Target, the extracellular small neutral protease from Actinomycetes: MVQSVAKRQAAQPNLKSVTVYYNASQAPSFRSQISSAASIWNSSVSNVKLQATSGSADFAYYEGNDSRGSYASTNGHGSGYIFLDYAQNQQYDSIRVAAHETGHVLGLPDHYSGPCSELMSGGGPGPSCTNRYPNATERSRVNQLWANGLAQAVAKLAQAR

Starting design, a 63-residue minibinder: VDDYYWYISFDLFSEEMNRSLTENINKALKQIKEGKTIEEIDFSDMEDIEIEQFKEFYEFIKQ

Predicted starting complex, target first:
Amino acid sequence: MVQSVAKRQAAQPNLKSVTVYYNASQAPSFRSQISSAASIWNSSVSNVKLQATSGSADFAYYEGNDSRGSYASTNGHGSGYIFLDYAQNQQYDSIRVAAHETGHVLGLPDHYSGPCSELMSGGGPGPSCTNRYPNATERSRVNQLWANGLAQAVAKLAQAR
Amino acid sequence: VDDYYWYISFDLFSEEMNRSLTENINKALKQIKEGKTIEEIDFSDMEDIEIEQFKEFYEFIKQ
Repeated sequence: MVQSVAKRQAAQPNLKSVTVYYNASQAPSFRSQISSAASIWNSSVSNVKLQATSGSADFAYYEGNDSRGSYASTNGHGSGYIFLDYAQNQQYDSIRVAAHETGHVLGLPDHYSGPCSELMSGGGPGPSCTNRYPNATERSRVNQLWANGLAQAVAKLAQAR
Repeated sequence: VDDYYWYISFDLFSEEMNRSLTENINKALKQIKEGKTIEEIDFSDMEDIEIEQFKEFYEFIKQ
């Protein structure tokens, strides 16, 4: 059974932020892009921190070929995995692709019809879009989802949004 | 499994296709939460691609 980040938060209720560990060793072609995506999120939000590990991790990045493109498979609260498709990452800004998929792990849904200024619009604005950063609304939402406190975390999970 | 609803999103799928896939994966996950083994899951309402995605996901989370 994968141990949830939420259970770890509940066990450490007095921490100001939670660290979510990621393993990028199975996506070696994208190490710099993944590191940049983690840095982007770490500089954009305060209630969660992404940290690389070579050991046991909360989520992982993989790479390969898939006609469905890159994807995230996640509980939306730090667990799961990201697959980075080679062709899409050559056509689109690869740091933006990595940051977008990481946003799913942090709890953000797609908003494909959104503008380039929204990180979660993904590939919707087209390959000329190079914005790598979440906008103010996206930053605020992640901070809300990751706010400390057992009661607040439980209430957010119970709403099943 | 965790208290969270699992989410999967392929960048080249429509929103509707991703929603359907997510719903079907969570139906299978619910059976695991209810105590079924992977061999006991009822896949009869799932397409082959959905079953493949669930099994890939299951292999990942059981670690």

The binder lays a short strand alongside the target's S70 to T74, pairing backbone to backbone. Nearby, its side chains reach the target's R68, N75, Q88, H104, D110 and Y112, while its second helix rests against the target's Y71, G80 and Y81. None of these binders has been made or tested; all structures and binding effects are predictions.

How does D11M rate for affinity: positive, negative or null? The binder's D11, in the loop after the strand, pairs backbones with the target's S70 and hydrogen-bonds to Q88, close to the like-charged E101.

Negative, most likely, so the starting design remains the parent sequence. The variant has no reliable predicted pose. Losing the bond to Q88 may cost more than is gained by easing the repulsion from E101.

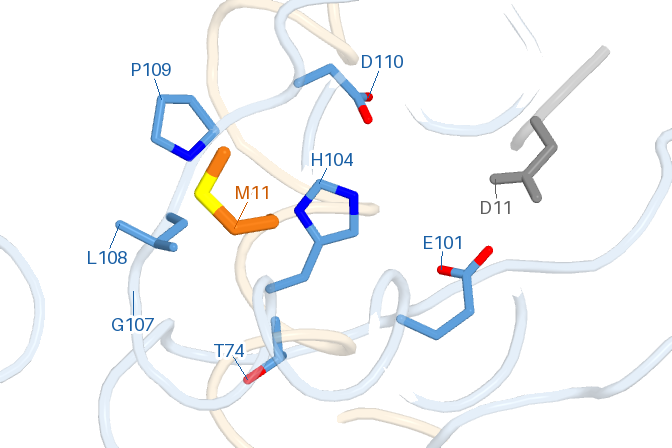
D11M overlaid on the parent's pose near target E101, H104 and D110, with the old side chain gray, the new one orange and target residues blue. Here and below, any dashes link polar atoms that lie close in one sampled model; the text goes by what most predictions agree on, which may be fewer bonds.

Should E56D/F57L be avoided? In the binder's second helix, E56 hydrogen-bonds to the target's Y71 and rests on Y81, while F57 only grazes S73 and Y81.

No, predicted binding rises sharply, and this variant becomes the parent sequence. D56 has little contact with Y81, but the backbone of L57 hydrogen-bonds to it. The target's R68 gains packing from binder I49 and a salt bridge with binder E52, while binder W6 leaves target S79 and binder F10 loses a backbone hydrogen bond to target Y112. Smaller side chains may let the helix settle better, though neither mutation can be credited alone.

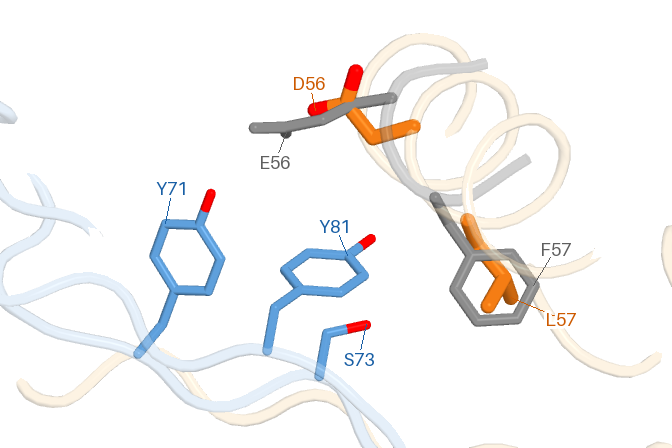
E56D/F57L beside target Y71, S73 and Y81.

Can the E15Q variant out-bind the parent sequence? E15, in the binder's first helix, lies against the target's Y112.

No, it is predicted to fall far short. Q15 still meets Y112, but the binder shifts, breaking hydrogen bonds from its W6 to target S73 and from its Y7 to target D110. Glutamine is nearly the same shape as glutamate, so the charge may help hold the pose, although the local contacts do not show how.

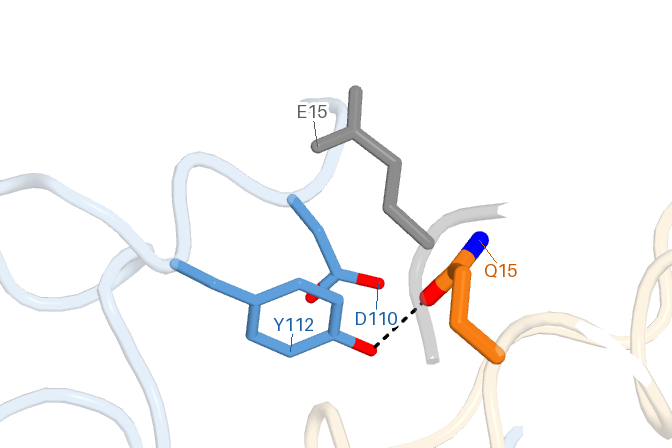
E15Q with target D110 and Y112.

Is W6L/D56E an improvement over the parent sequence? The binder's W6, just before the strand, hydrogen-bonds to the target's S73 and covers S73, T74, N75 and G80. Binder D56 only brushes target Y81.

No, it is a large predicted step backward, with no dependable pose. Since the starting design docks with E56, suspicion falls on the loss of the broad tryptophan ring, but this variant does not separate the two mutations.

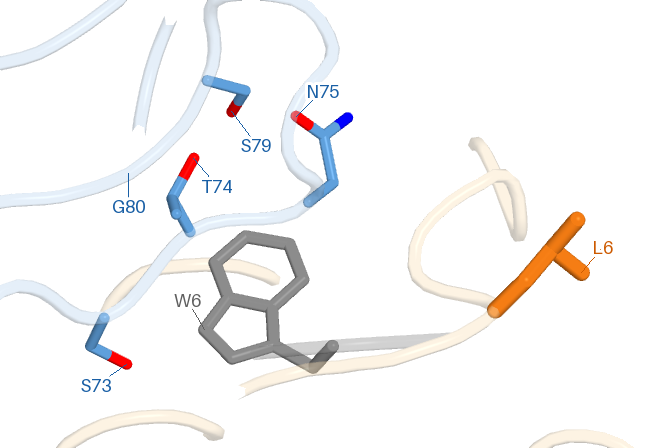
W6L overlaid on the parent's pose, with target S73, T74, N75 and G80.

Is there any reason to worry about S9E/Q53V? The binder's strand residue S9 pairs backbones with the target's A72 and hydrogen-bonds to D110 and Y112. Its Q53, in the second helix, skims target Y71 and Y81.

Yes, binding is predicted to worsen greatly, and the binder's placement becomes uncertain. A longer, negative side chain next to D110 would plausibly be crowded and repelled, though Q53V may contribute too.

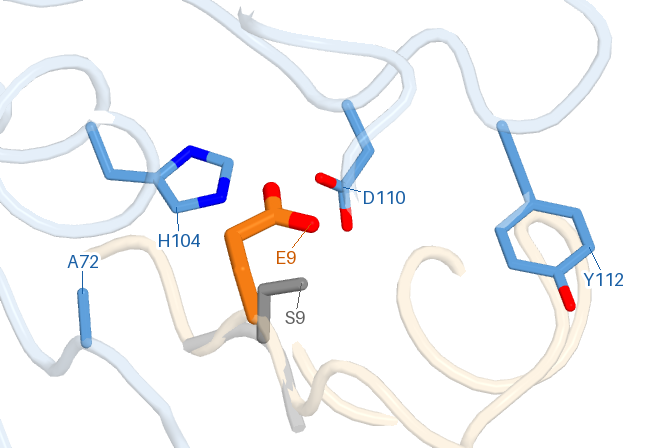
S9E among target A72, H104, D110 and Y112.

Is L57E positive, negative or null for affinity? The binder's L57 hydrogen-bonds through its backbone to the target's Y81.

Strongly negative, by prediction, and no clear pose emerges. Glutamate could make the same backbone bond, so the side chain is the likely trouble. Both leucine and phenylalanine allow docking here, which suggests a nonpolar setting unsuited to a charge.

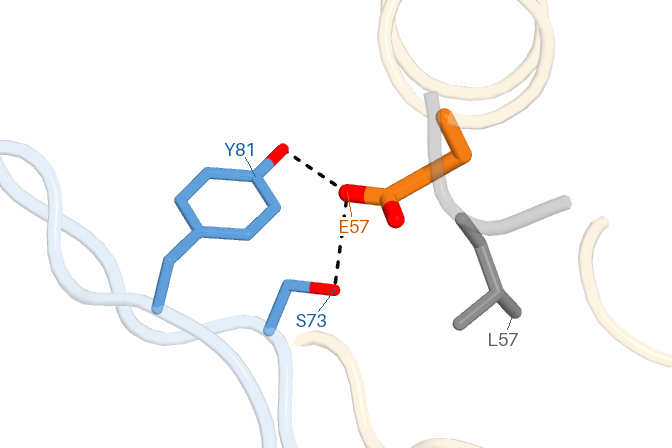
L57E next to target S73 and Y81.

Should Y5R/F60L be avoided? Y5, in the binder's opening loop, lightly touches the target's N75, and F60, in its second helix, sits on target G80 and Y81.

Yes, computed binding drops steeply, leaving no trustworthy pose. Leucine may cover the glycine and tyrosine less well than a flat ring does, or arginine may disturb the opening loop; either mutation could be responsible.

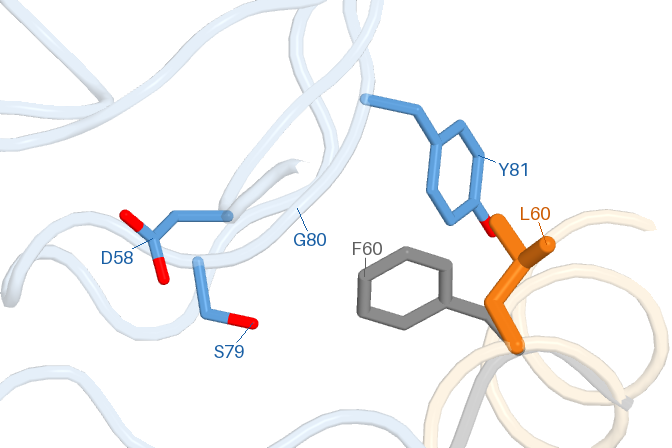
F60L overlaid on the parent's pose, with target D58, S79, G80 and Y81.

Can the D11A variant bind more tightly than the parent sequence? The binder's D11 still engages the target's S70 and Q88, with E101 nearby.

No, it is expected to bind far more weakly, and it cannot be placed with confidence. Alanine, like methionine, removes both the charge and the side-chain bond to Q88. With a small and a long nonpolar replacement both losing ground, aspartate's polar contact appears to matter.

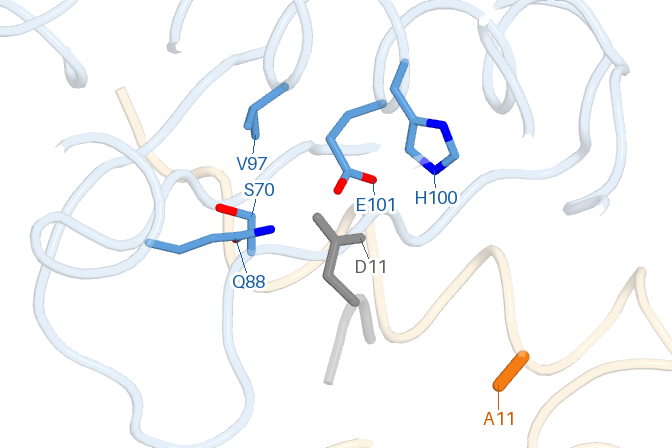
D11A overlaid on the parent's pose, with target S70, Q88 and E101.

Does I49W improve on the parent sequence? I49, in the binder's second helix, leans on the target's R68.

Yes, it is a predicted improvement, and W49 joins the parent sequence. The contacts do not explain why: tryptophan only grazes R68, and the salt bridge from binder E52 to that arginine disappears.

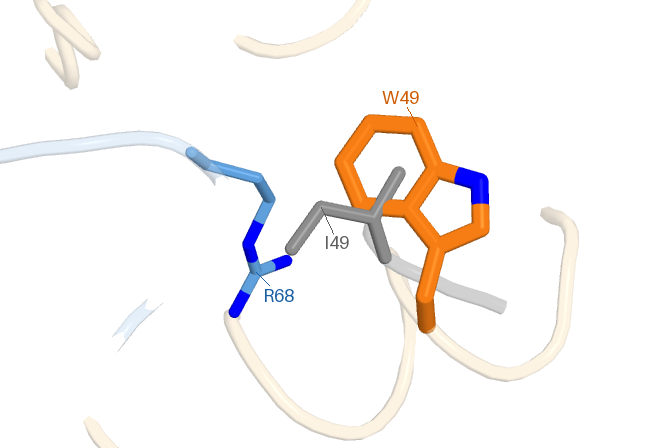
I49W beside target R68.

Is D3E/I8P any cause for concern? D3, in the binder's opening loop, has no lasting target contact, while its strand residue I8 lies against the target's S73.

Yes, binding is predicted to be much worse, with no settled pose. Proline lacks a backbone NH and fits poorly in a paired strand, making I8P the likelier cause, although it is not tried alone.

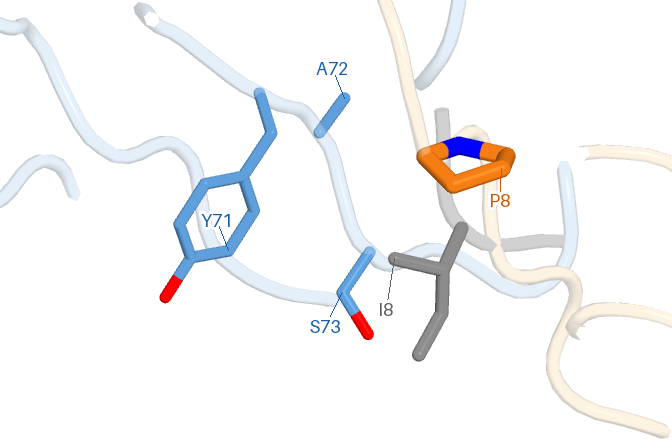
I8P overlaid on the parent's pose, along target Y71, A72 and S73.

How does F13W/F60D rate for affinity? F13, in the loop after the binder's strand, touches the target's R68, and binder F60 covers target G80 and Y81.

Strongly negative, according to the prediction. Neither new residue keeps a steady hold on the target. The binder moves, its Y4 leaving target A6, N75 and H77 and its W6 pairing backbones with target T74. Aspartate is probably a poor substitute for a ring on that patch, though the bulk of W13 may also count.

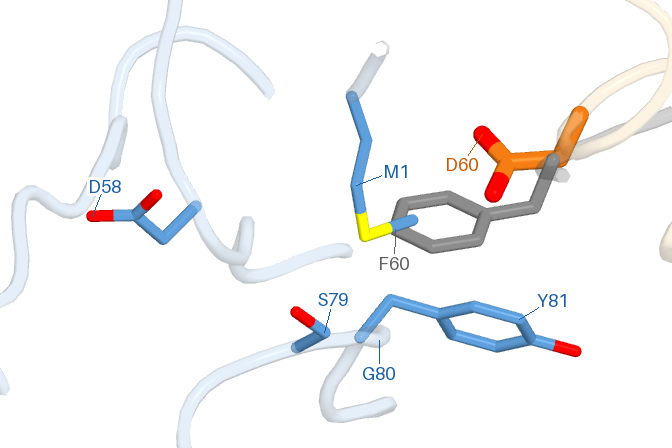
F60D with target M1, D58, G80 and Y81.

Should I8Y be avoided? The binder's I8 rests on the target's S73, between the binder residues that pair with target T74 and A72.

Yes, predicted binding drops. Y8 itself now pairs with A72 and contacts target T74, H104 and P109. Binder Y5 moves onto target T74, N75 and S79, while binder Y4 loses its contacts with target A6, N75 and H77. The strand seems to slip out of register to accommodate the larger ring.

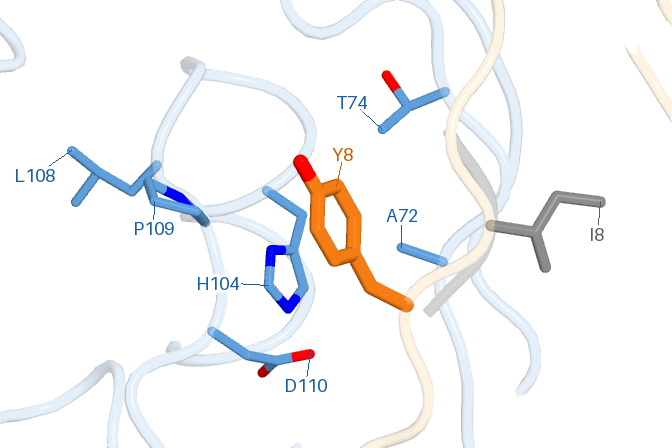
I8Y near target A72, T74, H104 and P109, with the parent overlaid on the variant's pose.

Can the Q53W variant out-bind the parent sequence? From the second helix, the binder's Q53 makes only glancing contact with the target's R68, Y71 and Y81.

No, it is predicted to fall short. W53 does settle against Y71, but binder L57 trades its backbone hydrogen bond to Y81 for packing, and binder Y4 loses target A6. The added bulk may nudge the helix from its better position.

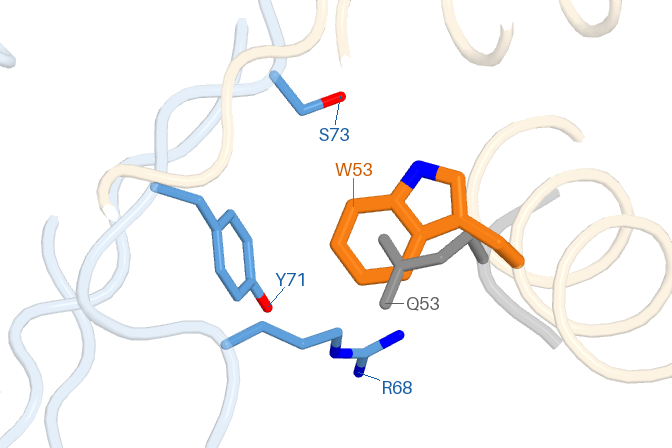
Q53W with target R68, Y71 and S73.

Is Y4I an improvement over the parent sequence? Y4, in the binder's opening loop, lies against the target's A6, N75 and H77.

No, modelled binding takes a large step backward. I4 merely brushes target T74 and N75, and the pose changes. Binder D3 picks up N75, but binder W6 loses S73 and T74. Tyrosine's reach probably anchors this loop in a way the shorter, branched isoleucine cannot.

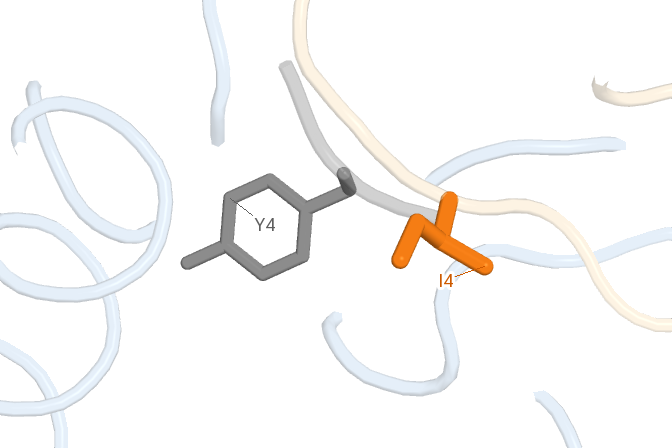
Y4I, with the parent overlaid on the variant's pose and no target residue near enough to draw.

Is there any reason to worry about F13V? The binder's loop residue F13 rests against the target's R68.

No, it is expected to enhance binding, and V13 enters the parent sequence. Valine keeps the R68 contact, binder W49 now lies against that arginine too, and binder L12 reaches target Q88. A smaller side chain may let these residues draw closer to the target.

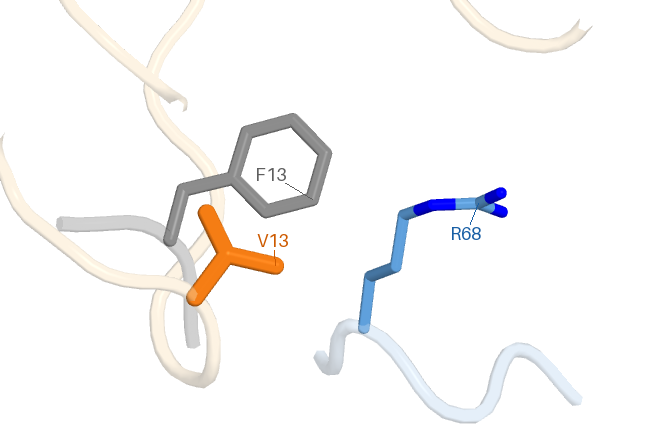
F13V beside target R68.

Is W6Y positive, negative or null for affinity? The binder's W6 spans the target's S73, T74, N75 and G80 and hydrogen-bonds to S73.

The predicted effect is strongly negative. Y6 keeps T74 and N75 but loses S73 and G80, and new contacts from binder Y4 to target Q3 and binder F10 to target Y112 do not compensate. The site appears to need tryptophan's larger ring system, which also fits the W6L/D56E result.

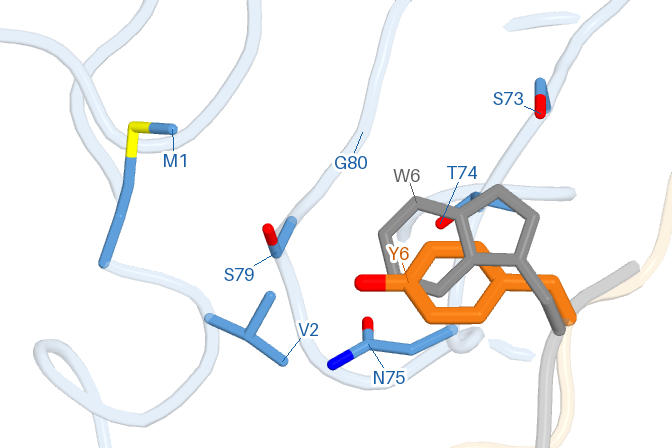
W6Y with target S73, T74, N75 and G80.

Should L12Q/E15L be avoided? The binder's loop residue L12 pairs backbones with the target's R68 and nestles against R68, G69 and Q88. Binder E15 now only skims target Y112.

Yes, predicted binding falls sharply, and no reliable pose is found. Glutamine may weaken the loop's packing, and E15L removes the same charge as E15Q, but their shares cannot be separated.

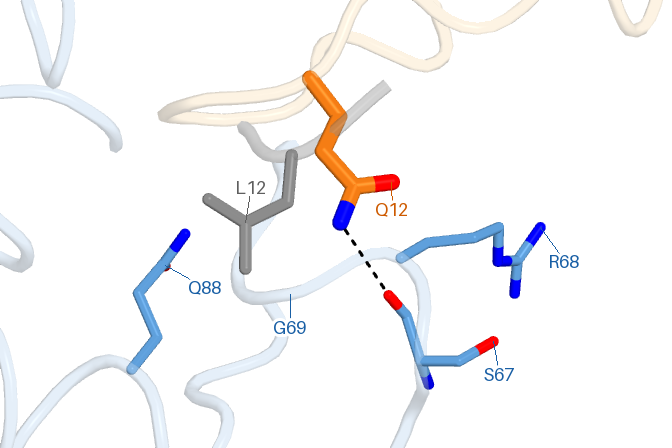
L12Q among target S67, R68, G69 and Q88.

The best design overall carries F13V/I49W/E56D/F57L. Its interface is modelled with confidence, and it is predicted to bind far better than the starting design.

Its sequence: VDDYYWYISFDLVSEEMNRSLTENINKALKQIKEGKTIEEIDFSDMEDWEIEQFKDLYEFIKQ

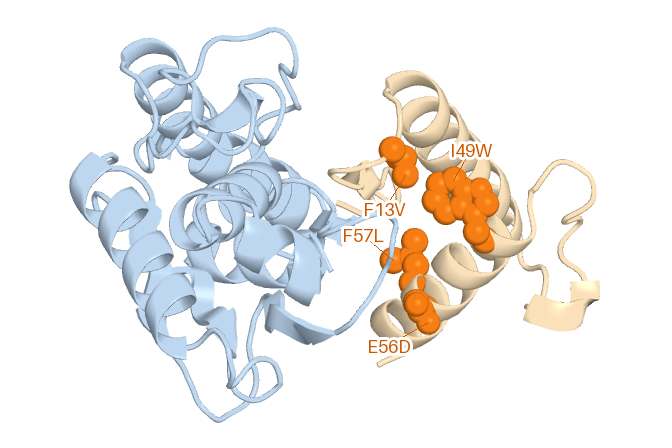
The final complex, with the target pale blue, the binder pale orange and the side chains that differ from the start as orange spheres.

What does this target want from a binder? The predictions favor a strand and loop whose Y7, S9, D11 and L12 pair backbones with the target's T74, A72, S70 and R68, respectively. Along this stretch of the binder they prefer tyrosine at 4, tryptophan at 6 to span target S73 to N75 and G80, isoleucine at 8, and aspartate at 11 to bond with target Q88. Serine at 9 and leucine at 12 also look worth keeping, though they are changed only in paired mutations.

Beyond that stretch, they favor compact V13 and aromatic W49 around the target's R68, glutamate at 15, and D56 with L57 near the target's Y81, probably with F60 covering it. They disfavor nonpolar replacements at binder position 11, smaller side chains at 4 or 6, bulky rings at 8 or 53, and an acid at 57. On the less direct evidence of paired mutations, they also argue against proline in the strand and acids at 9 or 60.